# Nanobody variants against a bacterial nitroreductase domain-containing protein

Target, a bacterial nitroreductase domain-containing protein: MNVWDAIETRKSYRVFKKDPVPKNLIKRILTAGGKAPSSANMQPWEFVVVAGQKRDELSQMMLKSFIGQKKGYDILGKNSFFPQELLDRRKKFFEDVFKKLSEHNESPMKYVMEGSLRFYDAPIMILVFIDKRIAKRFLFDIGASVQNVVLAAQSEGLGSHLLGLVLKYQETAKKMLQVPEEKEMVIGMCLGYPDMDNPINDFTPGRADLNQFVKWIGI

Starting nanobody, numbered sequentially along the chain: QVQLVESGGRLVQTGGSLRLSCAASGDTDPIVDVGWFRQAPGKEREFVAAINGVYPFTWYADSVAGRFTISRDNAKNTVALQMNSLKPEDTAIYYCAADGWSSGTTGFAYWGQGTQVTVSS

Predicted structure:
Amino acid sequence: MNVWDAIETRKSYRVFKKDPVPKNLIKRILTAGGKAPSSANMQPWEFVVVAGQKRDELSQMMLKSFIGQKKGYDILGKNSFFPQELLDRRKKFFEDVFKKLSEHNESPMKYVMEGSLRFYDAPIMILVFIDKRIAKRFLFDIGASVQNVVLAAQSEGLGSHLLGLVLKYQETAKKMLQVPEEKEMVIGMCLGYPDMDNPINDFTPGRADLNQFVKWIGI
Amino acid sequence: QVQLVESGGRLVQTGGSLRLSCAASGDTDPIVDVGWFRQAPGKEREFVAAINGVYPFTWYADSVAGRFTISRDNAKNTVALQMNSLKPEDTAIYYCAADGWSSGTTGFAYWGQGTQVTVSS
């Protein structure tokens, strides 16, 4: 698969097969992450790969904490100070996903929130860290590395989904996985073979037209 | 234990309008999503429209988009479905459904008994 095919076909999957992912394949994909550029070549990304019983235990602990709060559904934040155009994109995105889920008999908010904490039952959980002493501008370097991992996975017939809700439970994760206190979780990710027979995976979100995010100067 | 009661189903002419209402009562698990489903004779139950309990998100099946509007009144703990430009194919039993925080499933856990809507030619 060439890089353009990976970019065109990549999406966030919500249903995964239980088939294990070979460790050698995970190594290849993460090697692609290590090839990303970074400021002064500092390579600030750290990946923790979790599978098997430990993956399931951590998922269950996060979900138990989420359900125990009984206020988890107000997690997107109202964010009234955000530009309205961005909030409108978020509203449309959630309404489109929720329509797909409801057509297939799922209660969508619960499906998405609890599904995120189960890592959509994918066999591989990946947690991405940065040392918290590093300035926020280096989060760009983390993003470059993570996107390399996502595209490499896509090119190998794997699917992924980047998960933000998991960050609310990073203290639980660090304790269980014995990750040092100076590390801060940047993003969670699930990895596995997508179940393409499940119509929930047929969703592809819309994208803004090029002229909405590009301004041309001298060209 | 949540009880859902629909009302407003009746016979209407093609092109007409109708408003359905769903009232929730009982020992309420915090409600996450509320929706309307319908089932025509000999067909599977299908999604119609839904509304989120917290955010101002609404979503509709393609067959009703632009014709139906869902809304909620949190003070009255009710959800309404305004149905405009009705067609004979909208004839069905309409069910109110809700999912609660503690339901133990990701599906809609609570269902009303339904209200009959009939659209004549």
């Amino acid at each position: 698969m060439n890089v353009w095919d990976a970019i065109e076909t990549r999406k966030s999957y919500r249903v995964f097969k239980k088939d294990p992912v070979p460790k050698n394949l995970i190594k290849r994909i993460l090697t692609a992450g290590g090839k990303a550029p970074s400021s002064a070549n500092m390579q600030p990304w750290e990946f923790v790969v979790v599978a098997g019983q430990k993956r399931d235990e951590l998922s269950q602990m996060m979900l138990k904490s989420f359900i125990g709060q009984k206020k988890g559904y107000d997690i997107l934040g109202k964010n009234s100070f955000f530009p309205q155009e961005l909030l409108d994109r978020r509203k449309k995105f959630f309404e489109d996903v929720f329509k797909k889920l409801s057509e297939h008999n799922e209660s969508p908010m619960k499906y998405v929130m609890e599904g995120s904490l189960r890592f959509y039952d994918a066999p591989i959980m990946i947690l991405v860290f940065i040392d918290k002493r590093i300035a926020k501008r280096f989060l760009f370097d983390i993003g470059a590395s993570v996107q390399n991992v996502v595209l490499a996975a896509q090119s190998e017939g794997l699917g992924s989904h980047l998960l933000g809700l998991v960050l609310k439970y990073q203290e639980t994760a660090k304790k269980m996985l014995q990750v040092p206190e100076e590390k801060e979780m940047v993003i969670g990710m699930c990895l596995g073979y997508p179940d393409m027979d499940n119509p929930i995976n047929d969703f592809t979100p819309g994208r803004a037209d090029l002229n909405q995010f590009v301004k041309w100067i001298g060209i | 234990q949540v009880q859902l009661v629909e009302s407003g189903g009746r016979l209407v002419q093609t092109g007409g309008s109708l408003r359905l209402s769903c009232a929730a009562s009982g020992d309420t698990d915090p409600i996450v999503d509320v929706g309307w489903f319908r089932q025509a004779p000999g067909k599977e139950r299908e999604f119609v429209a839904a509304i989120n309990g917290v955010y101002p998100f609404t979503w509709y099946a393609d067959s009703v988009a632009g014709r139906f509007t869902i809304s909620r009144d949190n003070a009255k703990n009710t959800v309404a479905l305004q149905m405009n430009s009705l067609k004979p194919e909208d004839t069905a039993i309409y069910y109110c459904a809700a999912d609660g925080w503690s339901s133990g499933t990701t599906g809609f856990a609570y269902w009303g008994q339904g209200t009959q809507v009939t659209v004549s030619s």

All structures and outcomes here were computed, so each verdict reflects a predicted interface and not a measured affinity.

1. The predicted binding call for S103D/F108S was a large loss. In the binder's CDR3, Ser103 had hydrogen-bonded to target Lys110, and Phe108 had rested against target Glu106, Ser107 and Pro108. The variant could not be placed reliably on the target. Losing the aromatic ring may have mattered, but the two mutations were not separated. The starting sequence remained the working design.

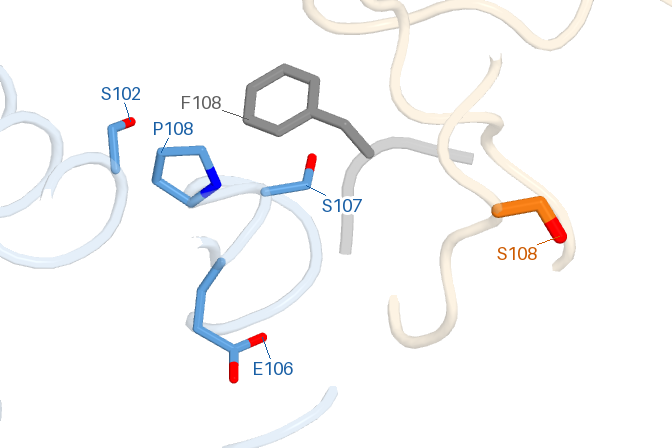
F108S laid onto the earlier pose, with the old side chain gray, the new one orange, and target Ser102, Glu106, Ser107 and Pro108 blue. Throughout, dashed lines are the polar contacts of just the one model drawn; the text goes by what most predictions agree on, which may be fewer bonds.

2. Benchmarked against the working design, T106P/F108T ranked about equally for predicted binding. Binder Thr106 had hydrogen-bonded to target Glu106, paired backbones with Ser107 and touched Tyr111. Neither new residue kept a steady contact, and binder Asp33, Gly100 and Trp101 also lost interactions. The contacts did not explain why the ranking held, and the pair was not kept.

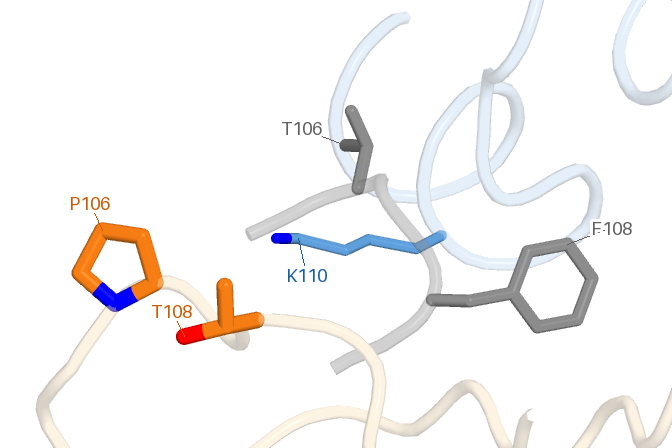
T106P/F108T near target Lys110, with the old binder laid onto the new pose.

3. In a word, the prediction for D33Q was neutral. Asp33 in CDR1 had hydrogen-bonded to target Ser107 and the Met109 backbone while lying against Pro108. Glutamine kept the Ser107 and Pro108 contacts but lost the backbone bond, and a few contacts elsewhere lapsed. A negative charge therefore seemed dispensable here, although Asp33 was retained.

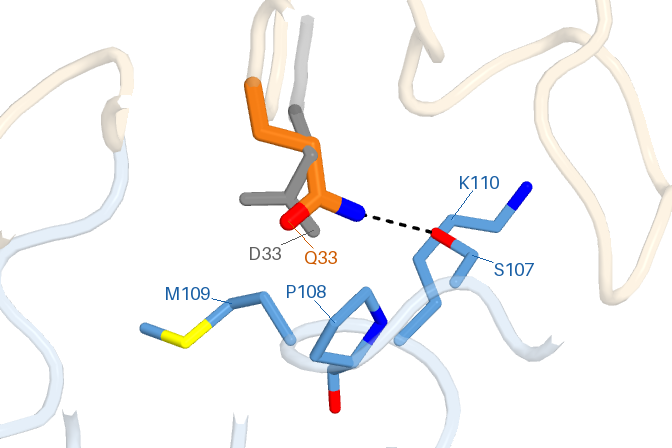
D33Q with target Ser107, Pro108, Met109 and Lys110.

4. Applied to the working design, S102K was predicted to favor binding. The binder's Ser102, in CDR3, had only grazed target Lys110. The lysine found no steady partner, and neighboring Trp101 lost its backbone hydrogen bond to Lys110, so direct contacts did not account for the gain. S102K was carried forward.

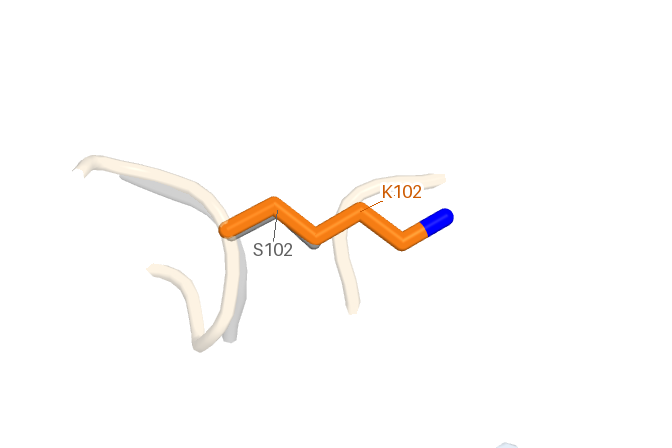
S102K, with no target residue near enough to draw.

5. For F108T, the computed call was a large loss. Swapping the ring for a small, branched side chain removed the broad surface that had covered target Glu106, Ser107 and Pro108, and no dependable pose emerged. Yet the same mutation had been tolerated alongside T106P, before S102K was added, so the need for the ring apparently depended on the rest of CDR3. Phe108 stayed.

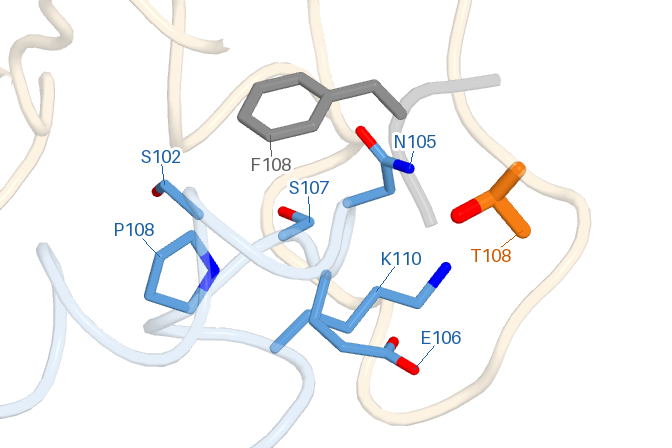
F108T laid onto the earlier pose, near target Glu106, Ser107 and Pro108.

6. The T105I variant ranked about level with the working design for predicted binding and was set aside. The backbone of binder Thr105 had hydrogen-bonded to target Lys110, which isoleucine only brushed. Binder Thr106 also lost its bonds to target Glu106 and Ser107, suggesting that this stretch of CDR3 could shed some polar contacts at little cost.

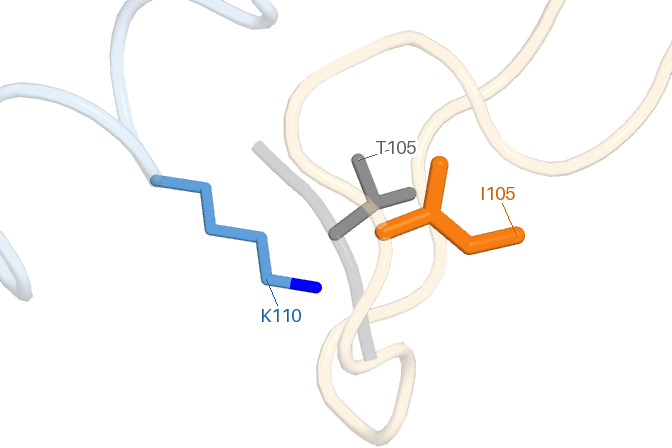
T105I beside target Lys110.

7. The short verdict on D33L was much worse predicted binding. Leucine is close to aspartate in size, but its side chain cannot hydrogen-bond to target Ser107 or the Met109 backbone. The variant had no reliable pose, plausibly because those polar groups were left without a partner, and it was dropped.

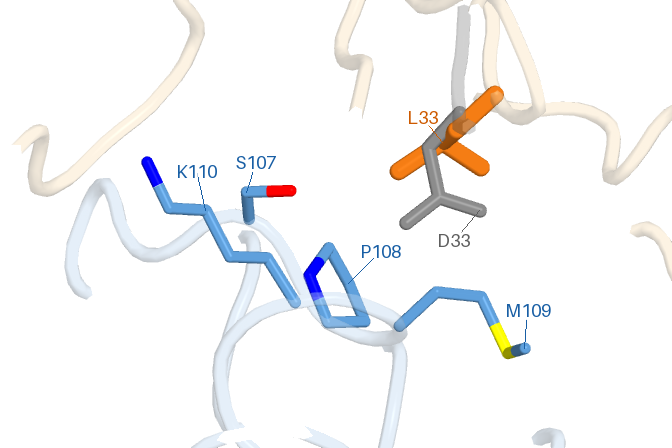
D33L with target Ser107, Pro108, Met109 and Lys110.

8. Introduced into the working design, N52Y strongly disfavored modelled binding. Asn52 in CDR2 had made only glancing contact with target Met109, yet with tyrosine the complex became uncertain. The larger ring may have crowded the interface or disturbed the shape of CDR2. Asn52 was kept.

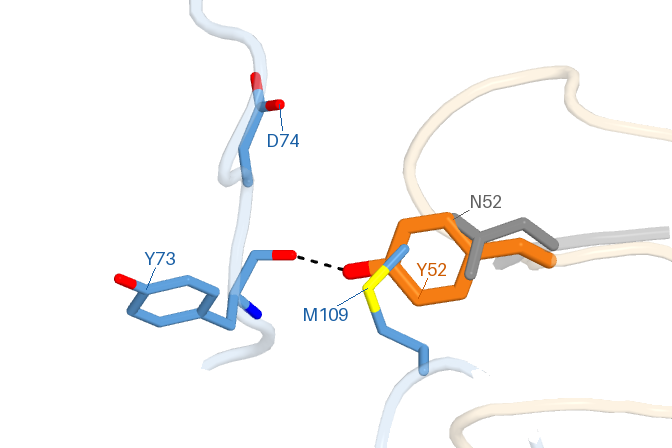
N52Y with target Tyr73, Asp74 and Met109.

9. The binding call for W59Y was a large predicted loss. Binder Trp59 had lain against target helix residues Glu95, Phe98 and Lys99, as well as Pro108, and had hydrogen-bonded to target Ser102 and the Phe98 backbone. Tyrosine gave no trustworthy pose and was rejected. Its smaller ring and differently placed donor probably could not supply the same mix of packing and hydrogen bonding.

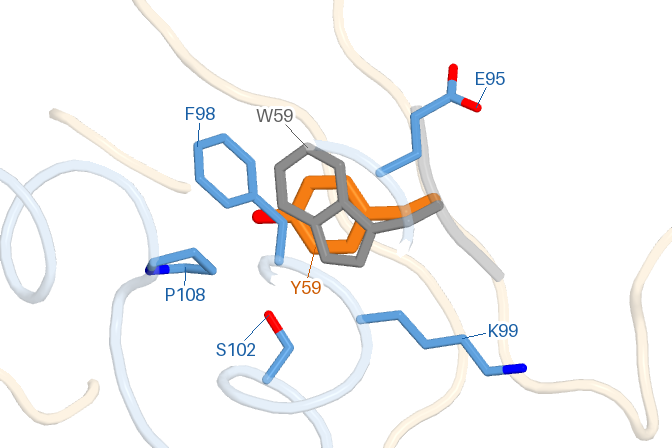
W59Y with target Glu95, Phe98, Lys99, Ser102 and Pro108.

10. Compared with the working design, N52D/W59Y ranked far lower for predicted binding. The pair altered both the light contact with target Met109 and the tryptophan's seat on the helix, and the binder could not be positioned with confidence. W59Y alone had already done similar damage, so the effect of Asp52 remained unknown. Neither mutation was kept.

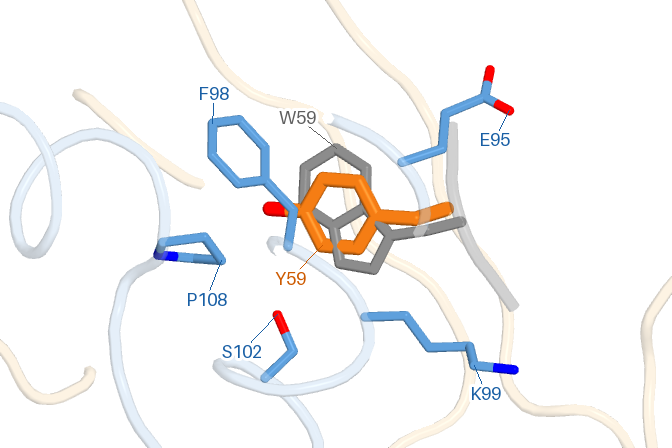
W59Y in the double mutant, with target Glu95, Phe98, Lys99, Ser102 and Pro108.

11. The predicted effect of D33E was, in a word, neutral. Glutamate preserved the hydrogen bonds to target Ser107 and the Met109 backbone and lay against Pro108 and Met109, although binder Gly100 and Thr106 lost hydrogen bonds. As with glutamine, extra length seemed acceptable when the tip stayed polar. The working design kept Asp33.

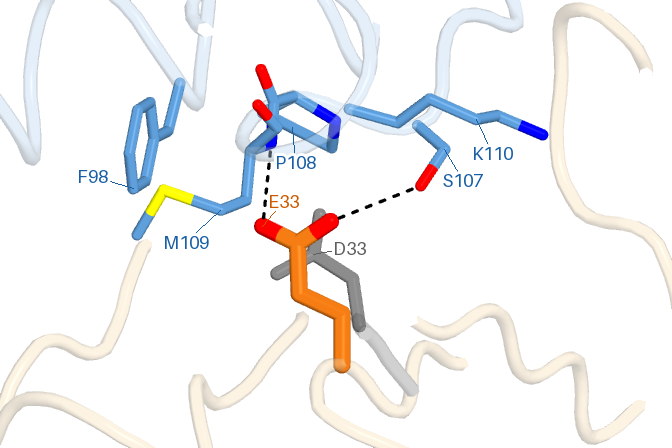
D33E with target Phe98, Ser107, Pro108, Met109 and Lys110.

12. Applied to the working design, N52I was predicted to disfavor binding heavily and was discarded. A hydrophobic residue might seem a good neighbor for target Met109, but isoleucine yielded no settled pose. Taken with N52Y, this suggested that the small, polar asparagine mattered for local fit or loop shape more than its faint target contact implied.

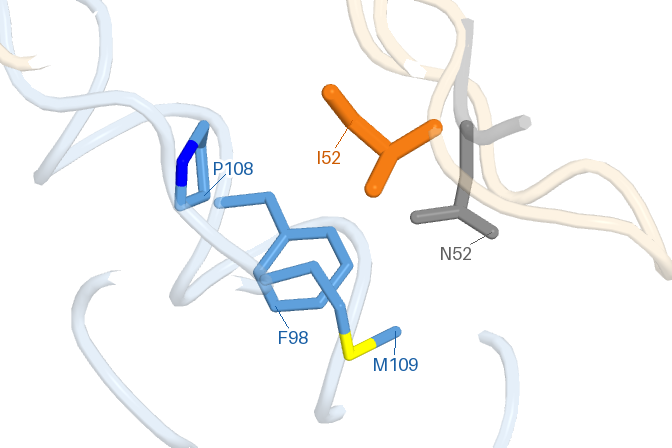
N52I laid onto the earlier pose, with target Phe98, Pro108 and Met109.

13. The computed call for D33W was a large loss, and the mutation was dropped. A bulky indole replaced the carboxylate that had bonded to target Ser107 and the Met109 backbone, and no reliable complex resulted. Aspartate, glutamate and glutamine can all accept hydrogen bonds through their side chains, while leucine and tryptophan offer no comparable acceptor, which likely explained the split at this position.

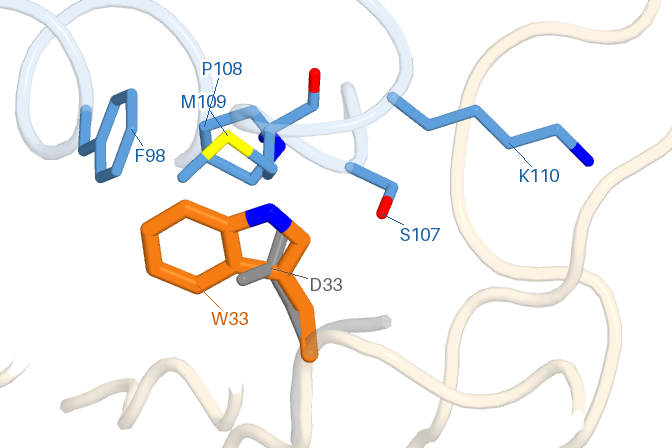
D33W laid onto the earlier pose, with target Phe98, Ser107, Pro108, Met109 and Lys110.

14. Benchmarked against the working design, P56R ranked about the same for modelled binding. Both proline and arginine at this CDR2 position only skimmed target Lys91 and Glu95. The new positive charge formed no salt bridge despite the nearby glutamate, and Pro56 stayed.

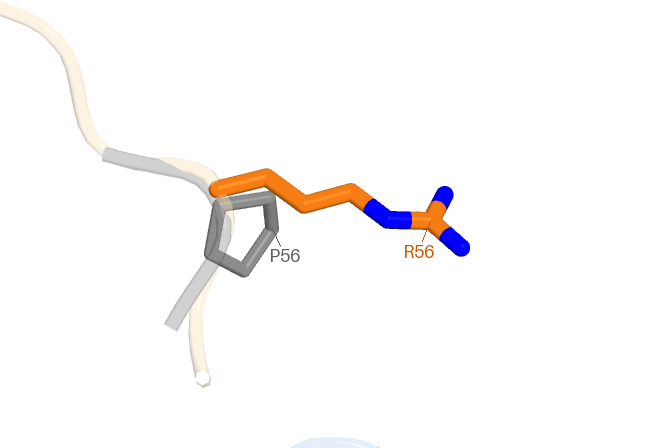
P56R, with no target residue close enough to show.

15. Summed up briefly, the prediction for G107K was much better. Binder Gly107 in CDR3 had scarcely reached target Asn105, Glu106 and Ser107. Lysine lay along Glu106 and formed a salt bridge with it. The gain probably came from giving this acidic loop residue a long, oppositely charged partner where there had been no side chain. G107K joined S102K in the working design.

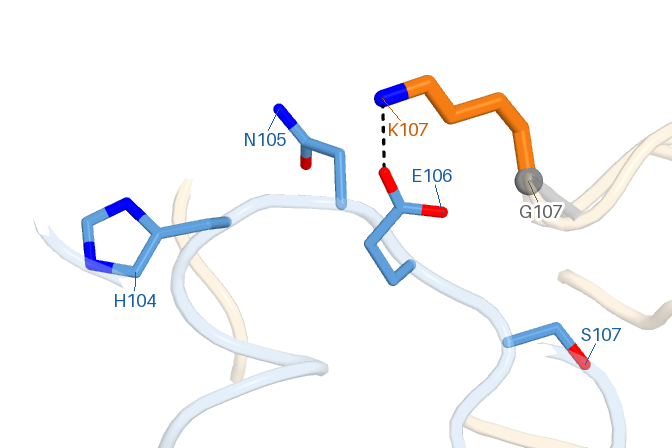
G107K with target His104, Asn105, Glu106 and Ser107.

16. Added to the working design, P30D was predicted to be binding-neutral. Neither proline nor aspartate at this CDR1 position held a steady contact with the target, consistent with a site outside the interface. The mutation was not carried forward.

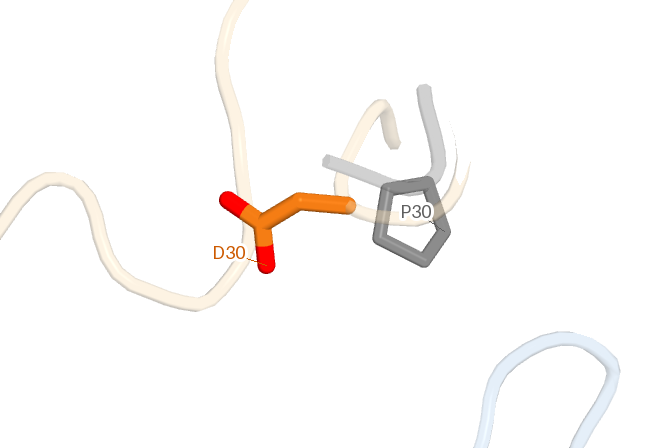
P30D, with no target residue within drawing range.

17. The call for W59Y, now made with binder Lys107 present, was a predicted loss, though smaller than in step 9. Tyrosine kept the packing against target Glu95, Phe98, Lys99 and Pro108 but lacked the hydrogen bonds to target Ser102 and the Phe98 backbone. This pointed to those bonds as part of tryptophan's advantage, and Trp59 was retained.

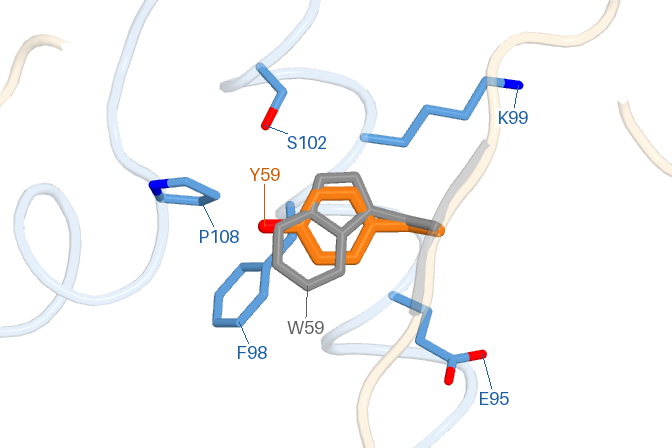
W59Y among target Glu95, Phe98, Lys99, Ser102 and Pro108.

18. Against the working design, T58R/D99S ranked higher for predicted binding. In CDR2, Arg58 kept the backbone hydrogen bond that threonine had made to target Glu95. In CDR3, Asp99 had touched target Ser107 and formed a salt bridge with Lys110, whereas Ser99 hydrogen-bonded to Ser107. Binder Pro56 lost a backbone bond to target Lys91, and binder Ser103 and Thr106 lost contacts with Lys110. These exchanges did not clearly explain the gain, and neither mutation was tried alone. Both were kept.

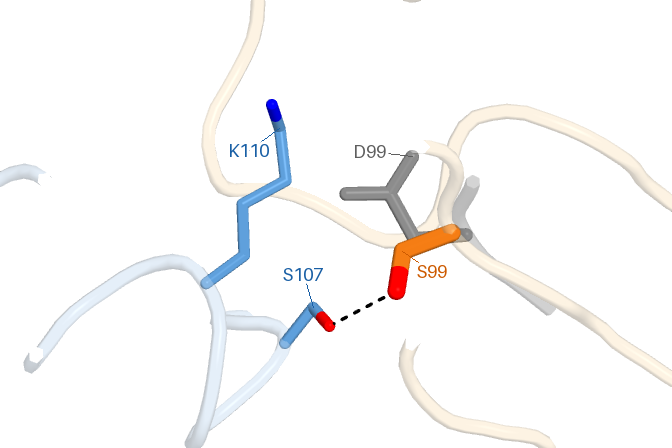
D99S with target Ser107 and Lys110.

The best design overall carried T58R/D99S/S102K/G107K. It ranked far above the start for predicted binding, and its interface was modelled with confidence.

Final sequence: QVQLVESGGRLVQTGGSLRLSCAASGDTDPIVDVGWFRQAPGKEREFVAAINGVYPFRWYADSVAGRFTISRDNAKNTVALQMNSLKPEDTAIYYCAASGWKSGTTKFAYWGQGTQVTVSS

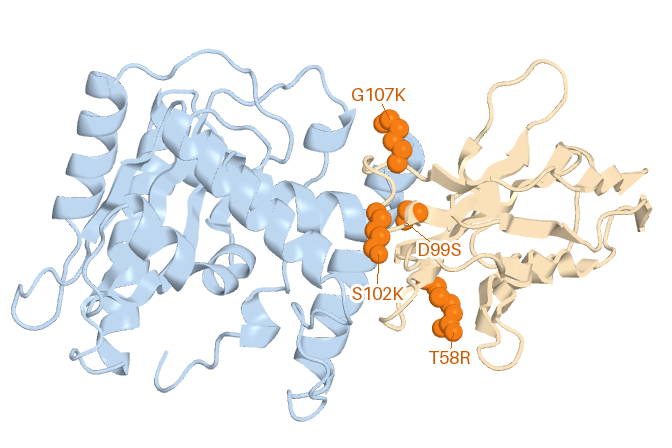
The final complex, with the target pale blue, the binder pale orange and the side chains that differ from the start as orange spheres.

Against this target, the predictions favored aromatic side chains on the helices and polar partners for the loop holding Glu106 and Ser107. At binder position 59, tryptophan was preferred to tyrosine, probably because it combined packing with hydrogen bonds. Position 33 suited a hydrogen-bond acceptor (aspartate, glutamate or glutamine), and position 52 did best as asparagine. Lysine at 107, paired with target Glu106, gave the largest predicted gain, and phenylalanine was the safest choice at 108. Binder Lys102 and the Arg58/Ser99 pair were also favored, for less evident reasons.

Several unmutated binder residues also carried the modelled interface. Tyr55 and Phe57 covered target Leu76 and Met109, with Phe57 extending to Phe94 and Phe98. Binder Trp101 lay against target Phe66, Met109, Lys110 and Met113. From the framework, Phe47 met target Ser102 and Glu103, and Asp62 formed a salt bridge with target Lys99.

The predictions argued against hydrophobic or bulky replacements at binder positions 33 and 52, tyrosine at 59 and, in most contexts tried, a small residue at 108. The mutations tried at 30, 56 and 105 made little predicted difference.